The target is PhnG, a phosphonate C-P lyase system protein from Pseudomonadota.

Target sequence: MSERLLQVESSVEVNMKKTTSRNAWMAVLAHSPVSELEQQWASMPKPRFQWIRRPEHGAVMLRGCVGRTGMIFNLGEASVTRCTLQIETGEIGIAYVLGRGKRHAALAAVFDGLMQHEQRNGGDVFSSLIDRLQRRLDEQTRETTTQTFMSKVDFFMVGQGGGSK

Starting nanobody, numbered sequentially along its chain: QVKLEESGGGSVQAGGSLRLSCAASGHISSIYTMGWFRQVPGKEREGVARISSRGTKKWYADSVRDRFTISQDNAKNTVYLQMNSLKLEDTAIYYCTLEEYDEDGFRLRPEVWGQGTQVTVSS

A model of the two together, with the target as the first chain:
Amino acid sequence: MSERLLQVESSVEVNMKKTTSRNAWMAVLAHSPVSELEQQWASMPKPRFQWIRRPEHGAVMLRGCVGRTGMIFNLGEASVTRCTLQIETGEIGIAYVLGRGKRHAALAAVFDGLMQHEQRNGGDVFSSLIDRLQRRLDEQTRETTTQTFMSKVDFFMVGQGGGSK
Amino acid sequence: QVKLEESGGGSVQAGGSLRLSCAASGHISSIYTMGWFRQVPGKEREGVARISSRGTKKWYADSVRDRFTISQDNAKNTVYLQMNSLKLEDTAIYYCTLEEYDEDGFRLRPEVWGQGTQVTVSS
């Protein structure tokens, strides 16, 4: 049992690291400070791209869970910004960012497209950026969990989506 | 259309200083950044420093941090790069660039590039 389980888990882990990481890097780009994305952007010649959907504001319903009761309640609405673009090499970049940061969403979408291109064609510029940002987010999460043990909030996307101007 | 004119390049001994300037002319949106890239022959262009049009946000490459200072004058259409403690590895063609945005942070048009100015650092 353990030897077969270890072999299966090792195979799955390798495949998941290579094939499922887009959701991970999209989340990293969305949750990182926009200043980190601007830093990378400033260091590089600007790629060409075309808008498919310009950054648009929308709303999502925030829901929370209270203590040991587990009761779900609505905390209110939060803004979300989304966009879609195609970089000149053909990859489609997509971003959803909590808040009203149109520039943040645009940069996240460009880097999503560039990460896809890098994965197909080799290189480590954007994967190194993502790894660094992920470590920084992990450090923030550990600090928050230590300081605010009872403050757990679960989020659901129940908003109207796009269309807010 | 926007034009960029660089000046201030030249030759200097290691440890010396140079000041680059770049003047932008033409119709420019109210939201833009200006900055500098450099290119060593045979290598890709790399960002050196950048400043927002209001002068409140600055960025520097790690290799030049604490040695180079980007600034702008009161007109907001001219930027300067003060390069101190120059090293042999700073030898490159330096390009001024300008990137425009609209009020929502969209990219209005492709990044504009100057013709470049040579900086040569000798020992």
């Amino acid at each position: 049992m353990s030897e077969r389980l270890l072999q299966v888990e090792s195979s799955v882990e390798v495949n998941m690291k290579k094939t499922t990481s887009r959701n991970a890097w999209m989340a990293v780009l969305a949750h990182s400070p926009v200043s980190e994305l601007e830093q990378q952007w400033a260091s590089m010649p600007k790629p060409r791209f075309q808008w498919i959907r310009r950054p648009e504001h929308g709303a999502v319903m925030l829901r929370g869970c209270v203590g040991r009761t587990g009761m779900i309640f609505n905390l209110g609405e939060a803004s979300v910004t989304r966009c879609t673009l195609q970089i000149e090499t053909g990859e489609i970049g997509i971003a959803y960012v909590l808040g009203r940061g149109k520039r943040h969403a645009a940069l996240a979408a460009v880097f999503d497209g560039l990460m896809q291109h890098e994965q197909r064609n080799g290189g480590d510029v954007f994967s190194s950026l993502i790894d660094r940002l992920q470590r920084r987010l992990d450090e923030q999460t550990r600090e928050t969990t230590t300081q605010t043990f009872m403050s757990k909030v679960d989020f659901f996307m129940v908003g109207q989506g796009g269309g807010s101007k | 259309q926007v034009k960029l004119e660089e000046s201030g390049g030249g030759s200097v001994q290691a440890g010396g200083s140079l000041r680059l300037s770049c003047a932008a002319s033409g119709h420019i949106s109210s939201i833009y950044t200006m900055g500098w890239f450099r290119q060593v022959p045979g290598k890709e262009r790399e960002g050196v420093a950048r400043i927002s049009s209001r002068g409140t946000k600055k960025w520097y490459a790690d290799s030049v941090r604490d040695r180079f200072t980007i600034s702008q004058d009161n007109a907001k259409n001219t930027v300067y790069l003060q390069m101190n403690s120059l090293k042999l590895e700073d030898t490159a063609i330096y390009y001024c660039t300008l990137e425009e945005y609209d009020e929502d942070g969209f990219r209005l048009r492709p990044e504009v590039w100057g013709q470049g100015t040579q900086v040569t650092v000798s020992s």

All structures and binding outcomes here are computed predictions, not measurements.

## Round 1: Positions 50 and 105

If you tried R50T and G105Q in the binder, what would you anticipate?

A steep decline in predicted binding. In CDR2, Arg50 rests against target Ala42, near the similarly charged target Lys46, while Gly105 in CDR3 grazes target Arg103. The variant has no reliable pose, and this round cannot separate the two replacements.

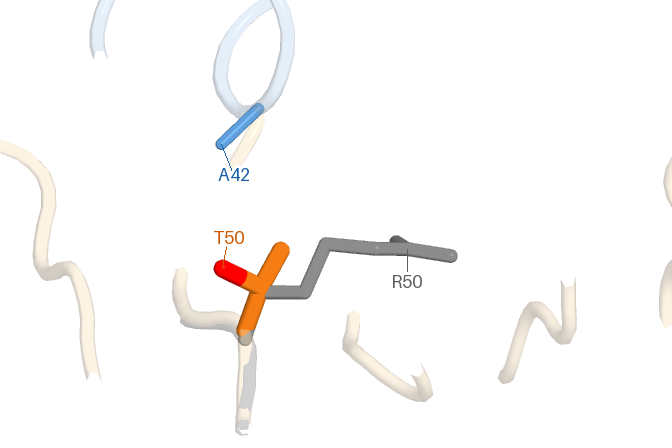
R50T overlaid on the earlier pose, with the old side chain gray, the new one orange and target Ala42 blue. Dashes in these pictures mark polar contacts in a single prediction; a bond that most other predictions lack is treated as absent in the text.

## Round 2: Positions 50 and 102

Do R50E and D102Y raise, lower or preserve binding?

They are predicted to lower it sharply. Glutamate might seem a better neighbour for target Lys46 than arginine, and CDR3's Asp102 only brushes target Arg54. Yet no dependable pose emerges, leaving the loss unexplained.

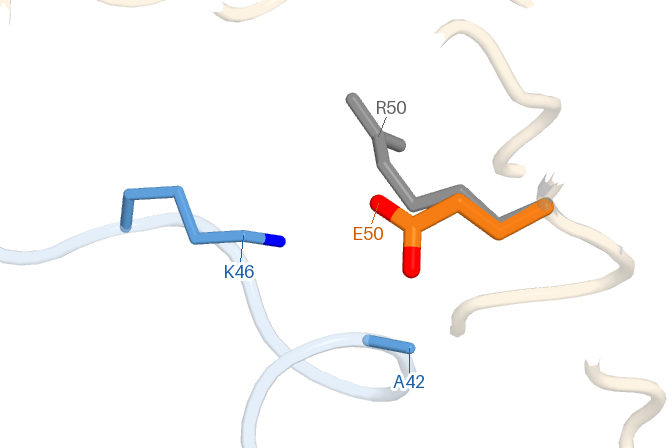
R50E overlaid on the earlier pose, with target Ala42 and Lys46.

## Round 3: Positions 59 and 102

Do W59Y and D102N reduce binding?

Yes, predicted binding falls greatly. Trp59 in CDR2 covers Gln39, Ala42 and Ser43 on a target helix, whereas tyrosine reaches only Ala42. Binder Asn102 makes no lasting contact, and the pose shifts, costing CDR3 contacts with target Lys102 and Pro55. The smaller ring may contribute.

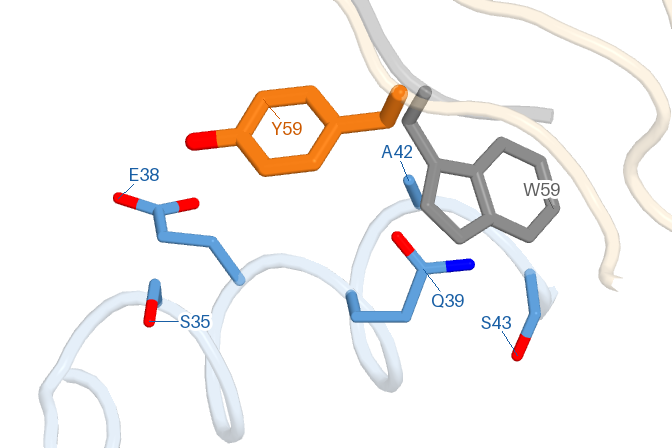
W59Y beside target Gln39, Ala42 and Ser43.

## Round 4: Position 31

Would I31T disrupt binding?

No, it enhances modelled binding and is carried forward. Neither isoleucine nor the smaller, more polar threonine keeps a target contact at this CDR1 position, so the contacts do not explain the gain.

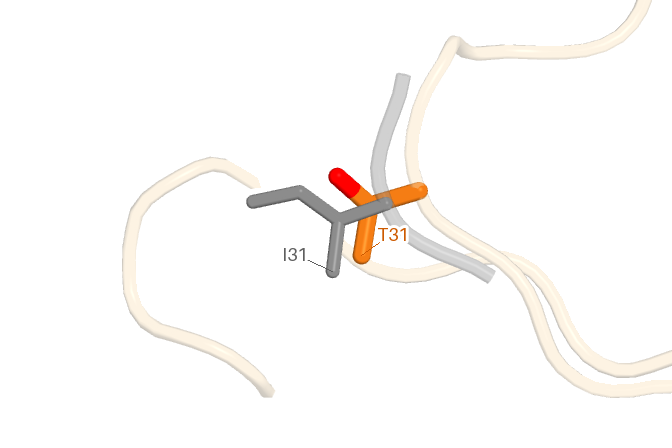
I31T, with no target residue near enough to draw.

## Round 5: Position 111

What's the verdict on E111Y?

Unfavourable, with much weaker predicted binding. Glu111 in CDR3 lies against target Lys46, forms a salt bridge with it and hydrogen-bonds to its backbone. The tyrosine variant cannot be placed with confidence, perhaps because it adds bulk and removes the complementary charge.

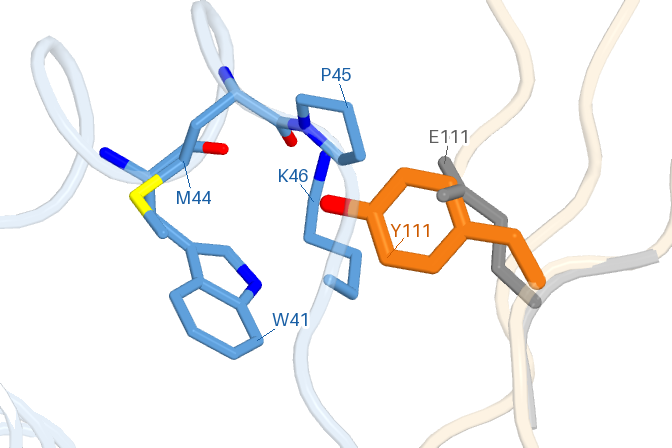
E111Y overlaid on the earlier pose, with target Trp41, Met44, Pro45 and Lys46.

## Round 6: Position 111

What would you expect from E111Q?

A large decline in computed binding. Glutamine keeps the packing and backbone hydrogen bond at target Lys46 but loses the salt bridge. Binder Glu99 pairs with that lysine instead, giving up its hold on target Trp41. With the side chain's shape nearly unchanged, the missing negative charge is the likely cause.

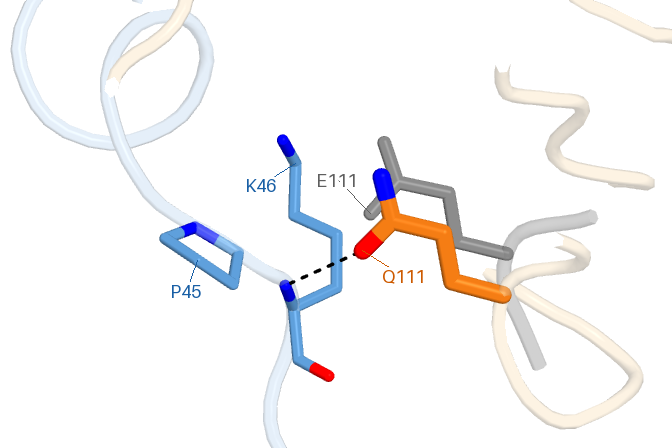
E111Q beside target Pro45 and Lys46.

## Round 7: Position 106

Does F106L raise, lower or preserve binding?

It raises predicted binding, and joins I31T in the best design so far. Going into this round, CDR3's Phe106 touches target Phe49, Trp51, Arg103 and Ala106. Leucine settles against target Pro55 and Lys102 instead. A smaller aliphatic group may fit better by the proline ring and the lysine's hydrocarbon stem.

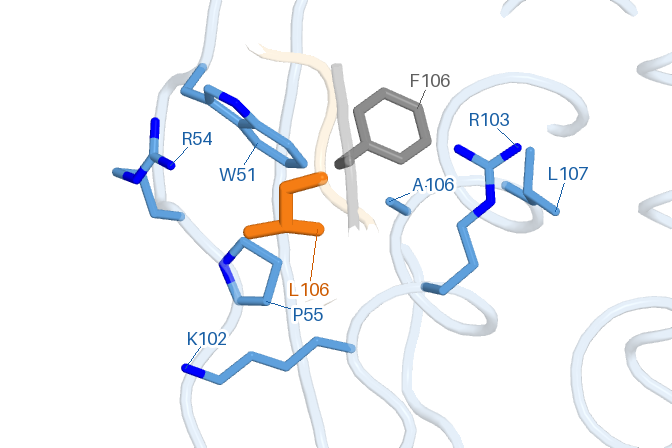
F106L among target Trp51, Pro55, Lys102, Arg103 and Ala106.

## Round 8: Position 59

Does W59N reduce binding?

Yes, it is predicted to. The binder's tryptophan spans target Gln39, Ala42 and Ser43, while asparagine scarcely reaches Ala42. A short polar side chain probably cannot replace the broad surface that the indole ring lays on this helix.

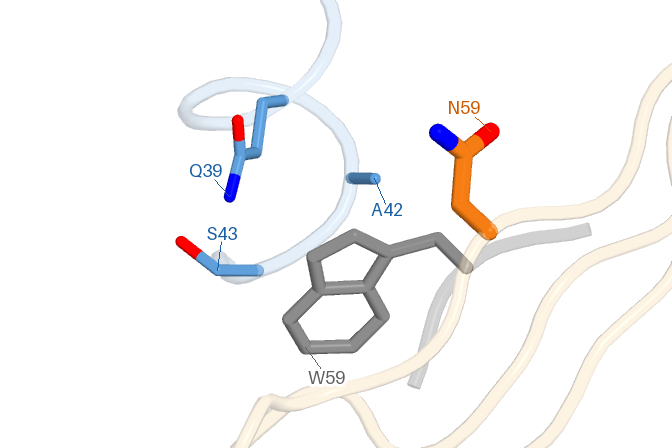
W59N beside target Gln39, Ala42 and Ser43.

## Round 9: Position 105

Would G105E disrupt binding?

Yes, modelled binding is severely disrupted. Binder Gly105 now makes a backbone hydrogen bond to target Arg103, and the variant yields no trustworthy pose. Although glutamate could attract arginine, the loop may need glycine's small size or backbone freedom more.

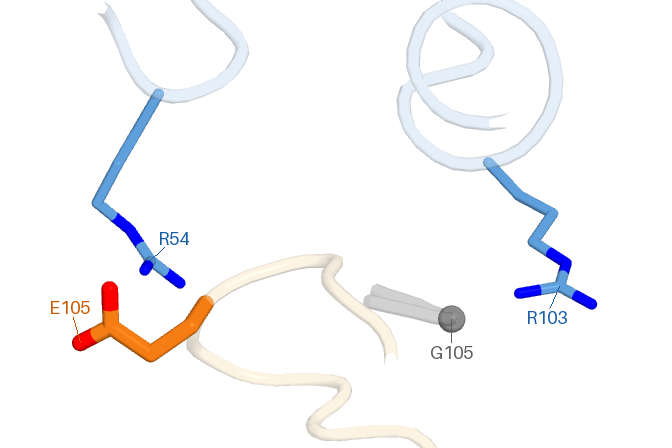
G105E overlaid on the earlier pose, with target Arg54 and Arg103.

## Round 10: Position 110

What's the verdict on P110N?

Unfavourable, with far weaker computed binding. Pro110 in CDR3 sits against target Arg48, which asparagine only skims. Other contacts rearrange: binder Glu99 trades target Trp41 for a salt bridge with target Lys46, and binder Tyr101 moves from target Arg103 to Trp41. Proline's rigidity may therefore organise the wider loop.

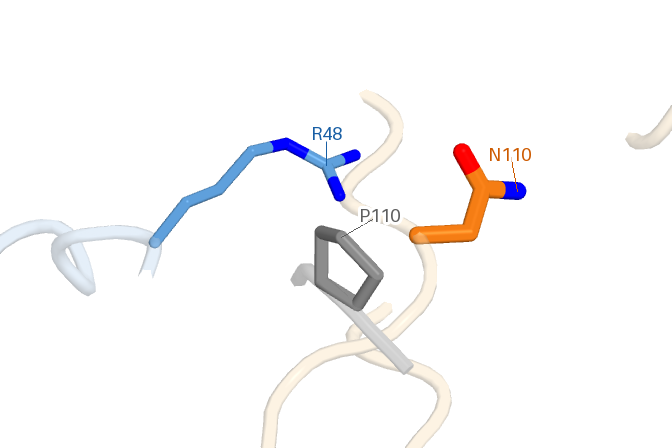
P110N beside target Arg48.

## Round 11: Position 59

If you tried W59T, what outcome would you anticipate?

A decline in predicted binding. Threonine keeps contact with target Gln39 and Ala42 but loses Ser43. Tyrosine and asparagine also miss that serine, suggesting that tryptophan's reach across the helix matters.

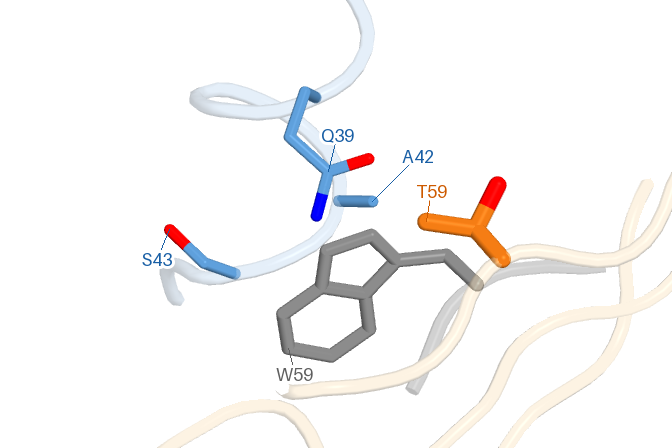
W59T beside target Gln39, Ala42 and Ser43.

## Round 12: Positions 105 and 110

Do G105E and P110N together raise, lower or preserve binding?

They lower predicted binding greatly, as each does alone. Binder Glu105 retains the backbone hydrogen bond to target Arg103, but Asn110 loses proline's contact with target Arg48. Binder Glu99 again leaves target Trp41, and new CDR3 contacts with target Lys46 and Gln50 apparently cannot compensate.

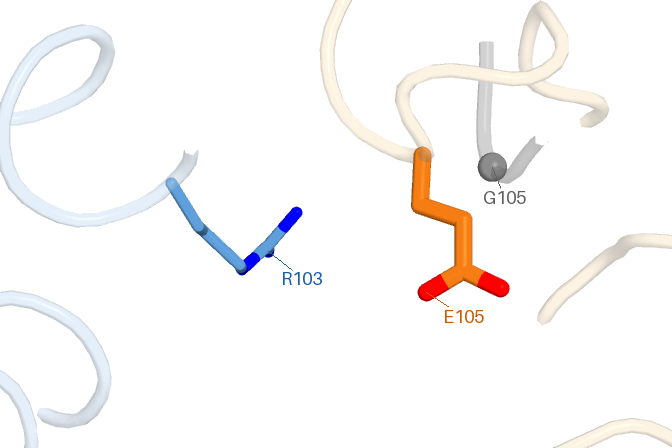
G105E beside target Arg103, with the old binder overlaid on the new pose.

## Round 13: Positions 52 and 104

Do S52N and D104G reduce binding?

Yes, modelled binding drops. Position 52 in CDR2 has no stable target contact before or after. In CDR3, Asp104 leans on target Lys102 and forms a salt bridge with it, whereas glycine merely grazes target Lys102 and Arg103. The lost charge pair is a plausible cause, though neither replacement is tested alone.

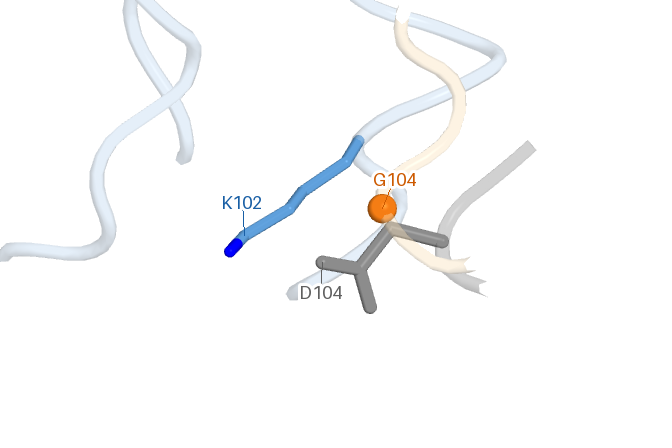
D104G beside target Lys102.

## Round 14: Positions 101 and 107

Would Y101L and R107P disrupt binding?

No, they enhance predicted binding, and both CDR3 replacements enter the best design so far. Binder Leu101 hardly meets target Arg103, which tyrosine lay against. Binder Pro107 keeps arginine's contact with target Phe49 but loses its hydrogen bond to the backbone of target Pro47.

These thinner contacts do not explain the gain. Proline may stiffen the loop, or shedding a positive charge may help near this basic surface, but neither replacement can be credited separately.

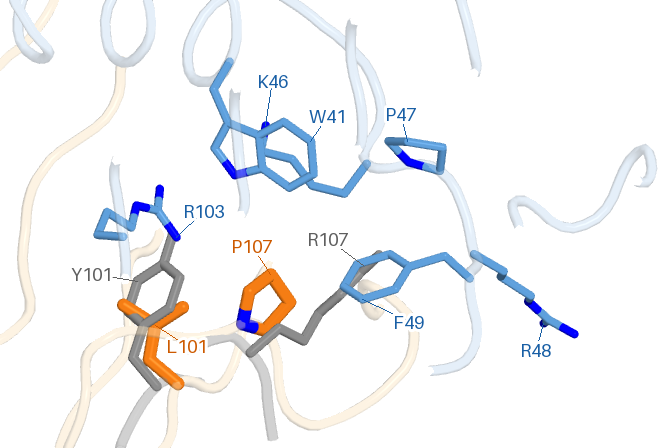
Y101L and R107P with target Pro47, Phe49 and Arg103.

## Round 15: Position 107

What's the verdict on P107E?

Unfavourable: predicted binding is much weaker. Glutamate exchanges proline's contact with target Phe49 for a salt bridge to target Arg54. Meanwhile binder Asp104 loses target Lys102, and binder Leu106 loses target Trp51, which it touches in the best design so far. The new charge pair seems to come at the expense of the loop's arrangement.

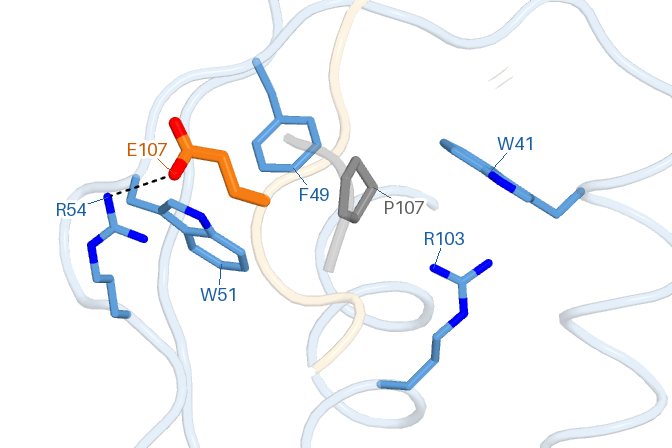
P107E with target Phe49, Trp51 and Arg54.

## Round 16: Position 106

What would you expect from L106V?

Essentially no change in computed binding, so leucine stays. Both side chains nestle against target Trp51, Pro55 and Lys102, suggesting that this patch tolerates a shorter branched hydrophobic group.

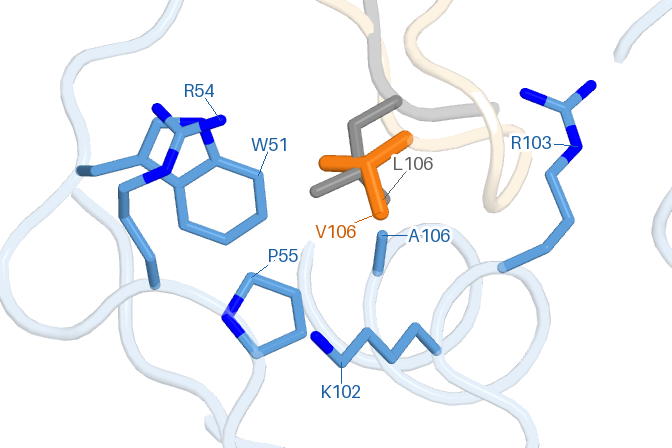
L106V among target Trp51, Pro55 and Lys102.

## Round 17: Positions 104 and 105

Do D104L and G105S raise, lower or preserve binding?

They are predicted to lower it sharply. Neither new residue holds a target contact, so the salt bridge to target Lys102 and the backbone hydrogen bond to target Arg103 vanish. Binder Pro107 also takes Leu106's place against target Pro55 and Lys102. The loop appears to reseat, and either replacement could be responsible.

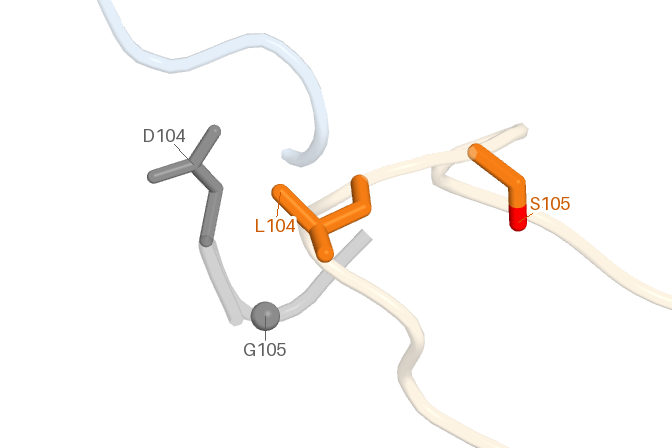
D104L and G105S, with the old binder overlaid on the new pose and no target residue near enough to draw.

## Round 18: Positions 50 and 106

Do R50T and L106I reduce binding?

No, predicted binding holds, and the best design so far stays as it is. Binder Thr50 removes a positive charge near target Lys46 but loosens contact with target Ala42. Binder Ile106 keeps target Trp51 and Lys102 while losing Pro55. These effects may be small or may cancel. The result hints that G105Q drives the loss in round 1, although the surrounding sequence differs.

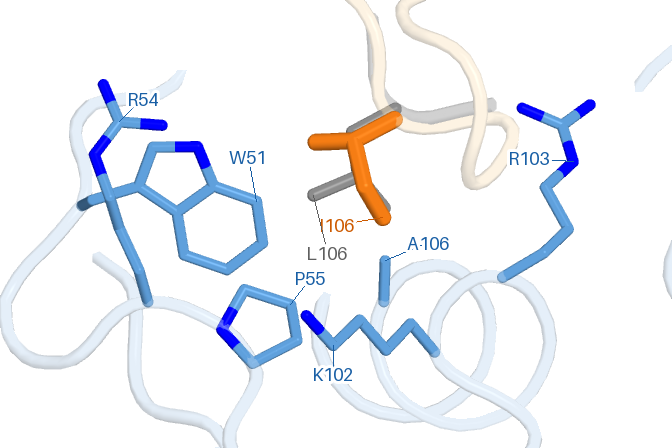
L106I among target Trp51, Pro55 and Lys102.

## Which design is best overall?

The round 14 design, carrying I31T, Y101L, F106L and R107P, is predicted to bind far better than the start, with a confidently modelled interface.

Its sequence: QVKLEESGGGSVQAGGSLRLSCAASGHISSTYTMGWFRQVPGKEREGVARISSRGTKKWYADSVRDRFTISQDNAKNTVYLQMNSLKLEDTAIYYCTLEELDEDGLPLRPEVWGQGTQVTVSS

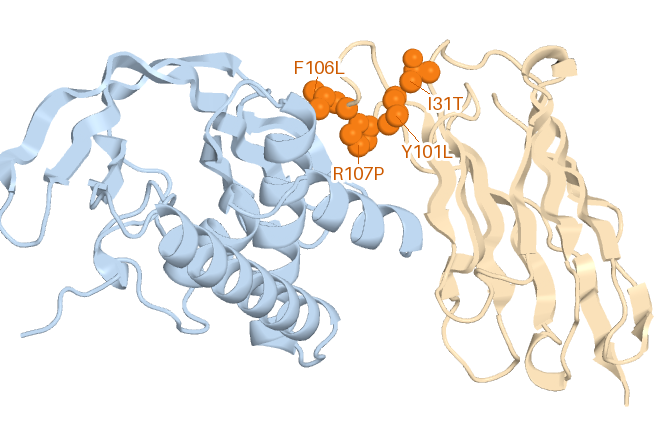
The final complex, with the target pale blue, the binder pale orange and side chains that differ from the start as orange spheres.

## What does PhnG want from a binder?

Along the target's stretch from Gln39 to Pro45, the predictions favour broad aromatic packing, particularly from tryptophan at binder position 59. Binder Phe37, Gly47, Glu99 and Trp113 also contact this stretch, though none is varied. They favour acidic partners for the target's lysines too, with binder Glu111 at Lys46 and, less directly tested, binder Asp104 at Lys102.

Elsewhere in CDR3, they favour glycine at 105, a branched hydrophobic residue such as leucine or valine at 106, and prolines at 107 and 110 against target Phe49 and Arg48. They disfavour shrinking binder Trp59, removing the established salt bridges, or trading these glycine and proline residues for polar ones, even when an acidic replacement offers a new charge pair.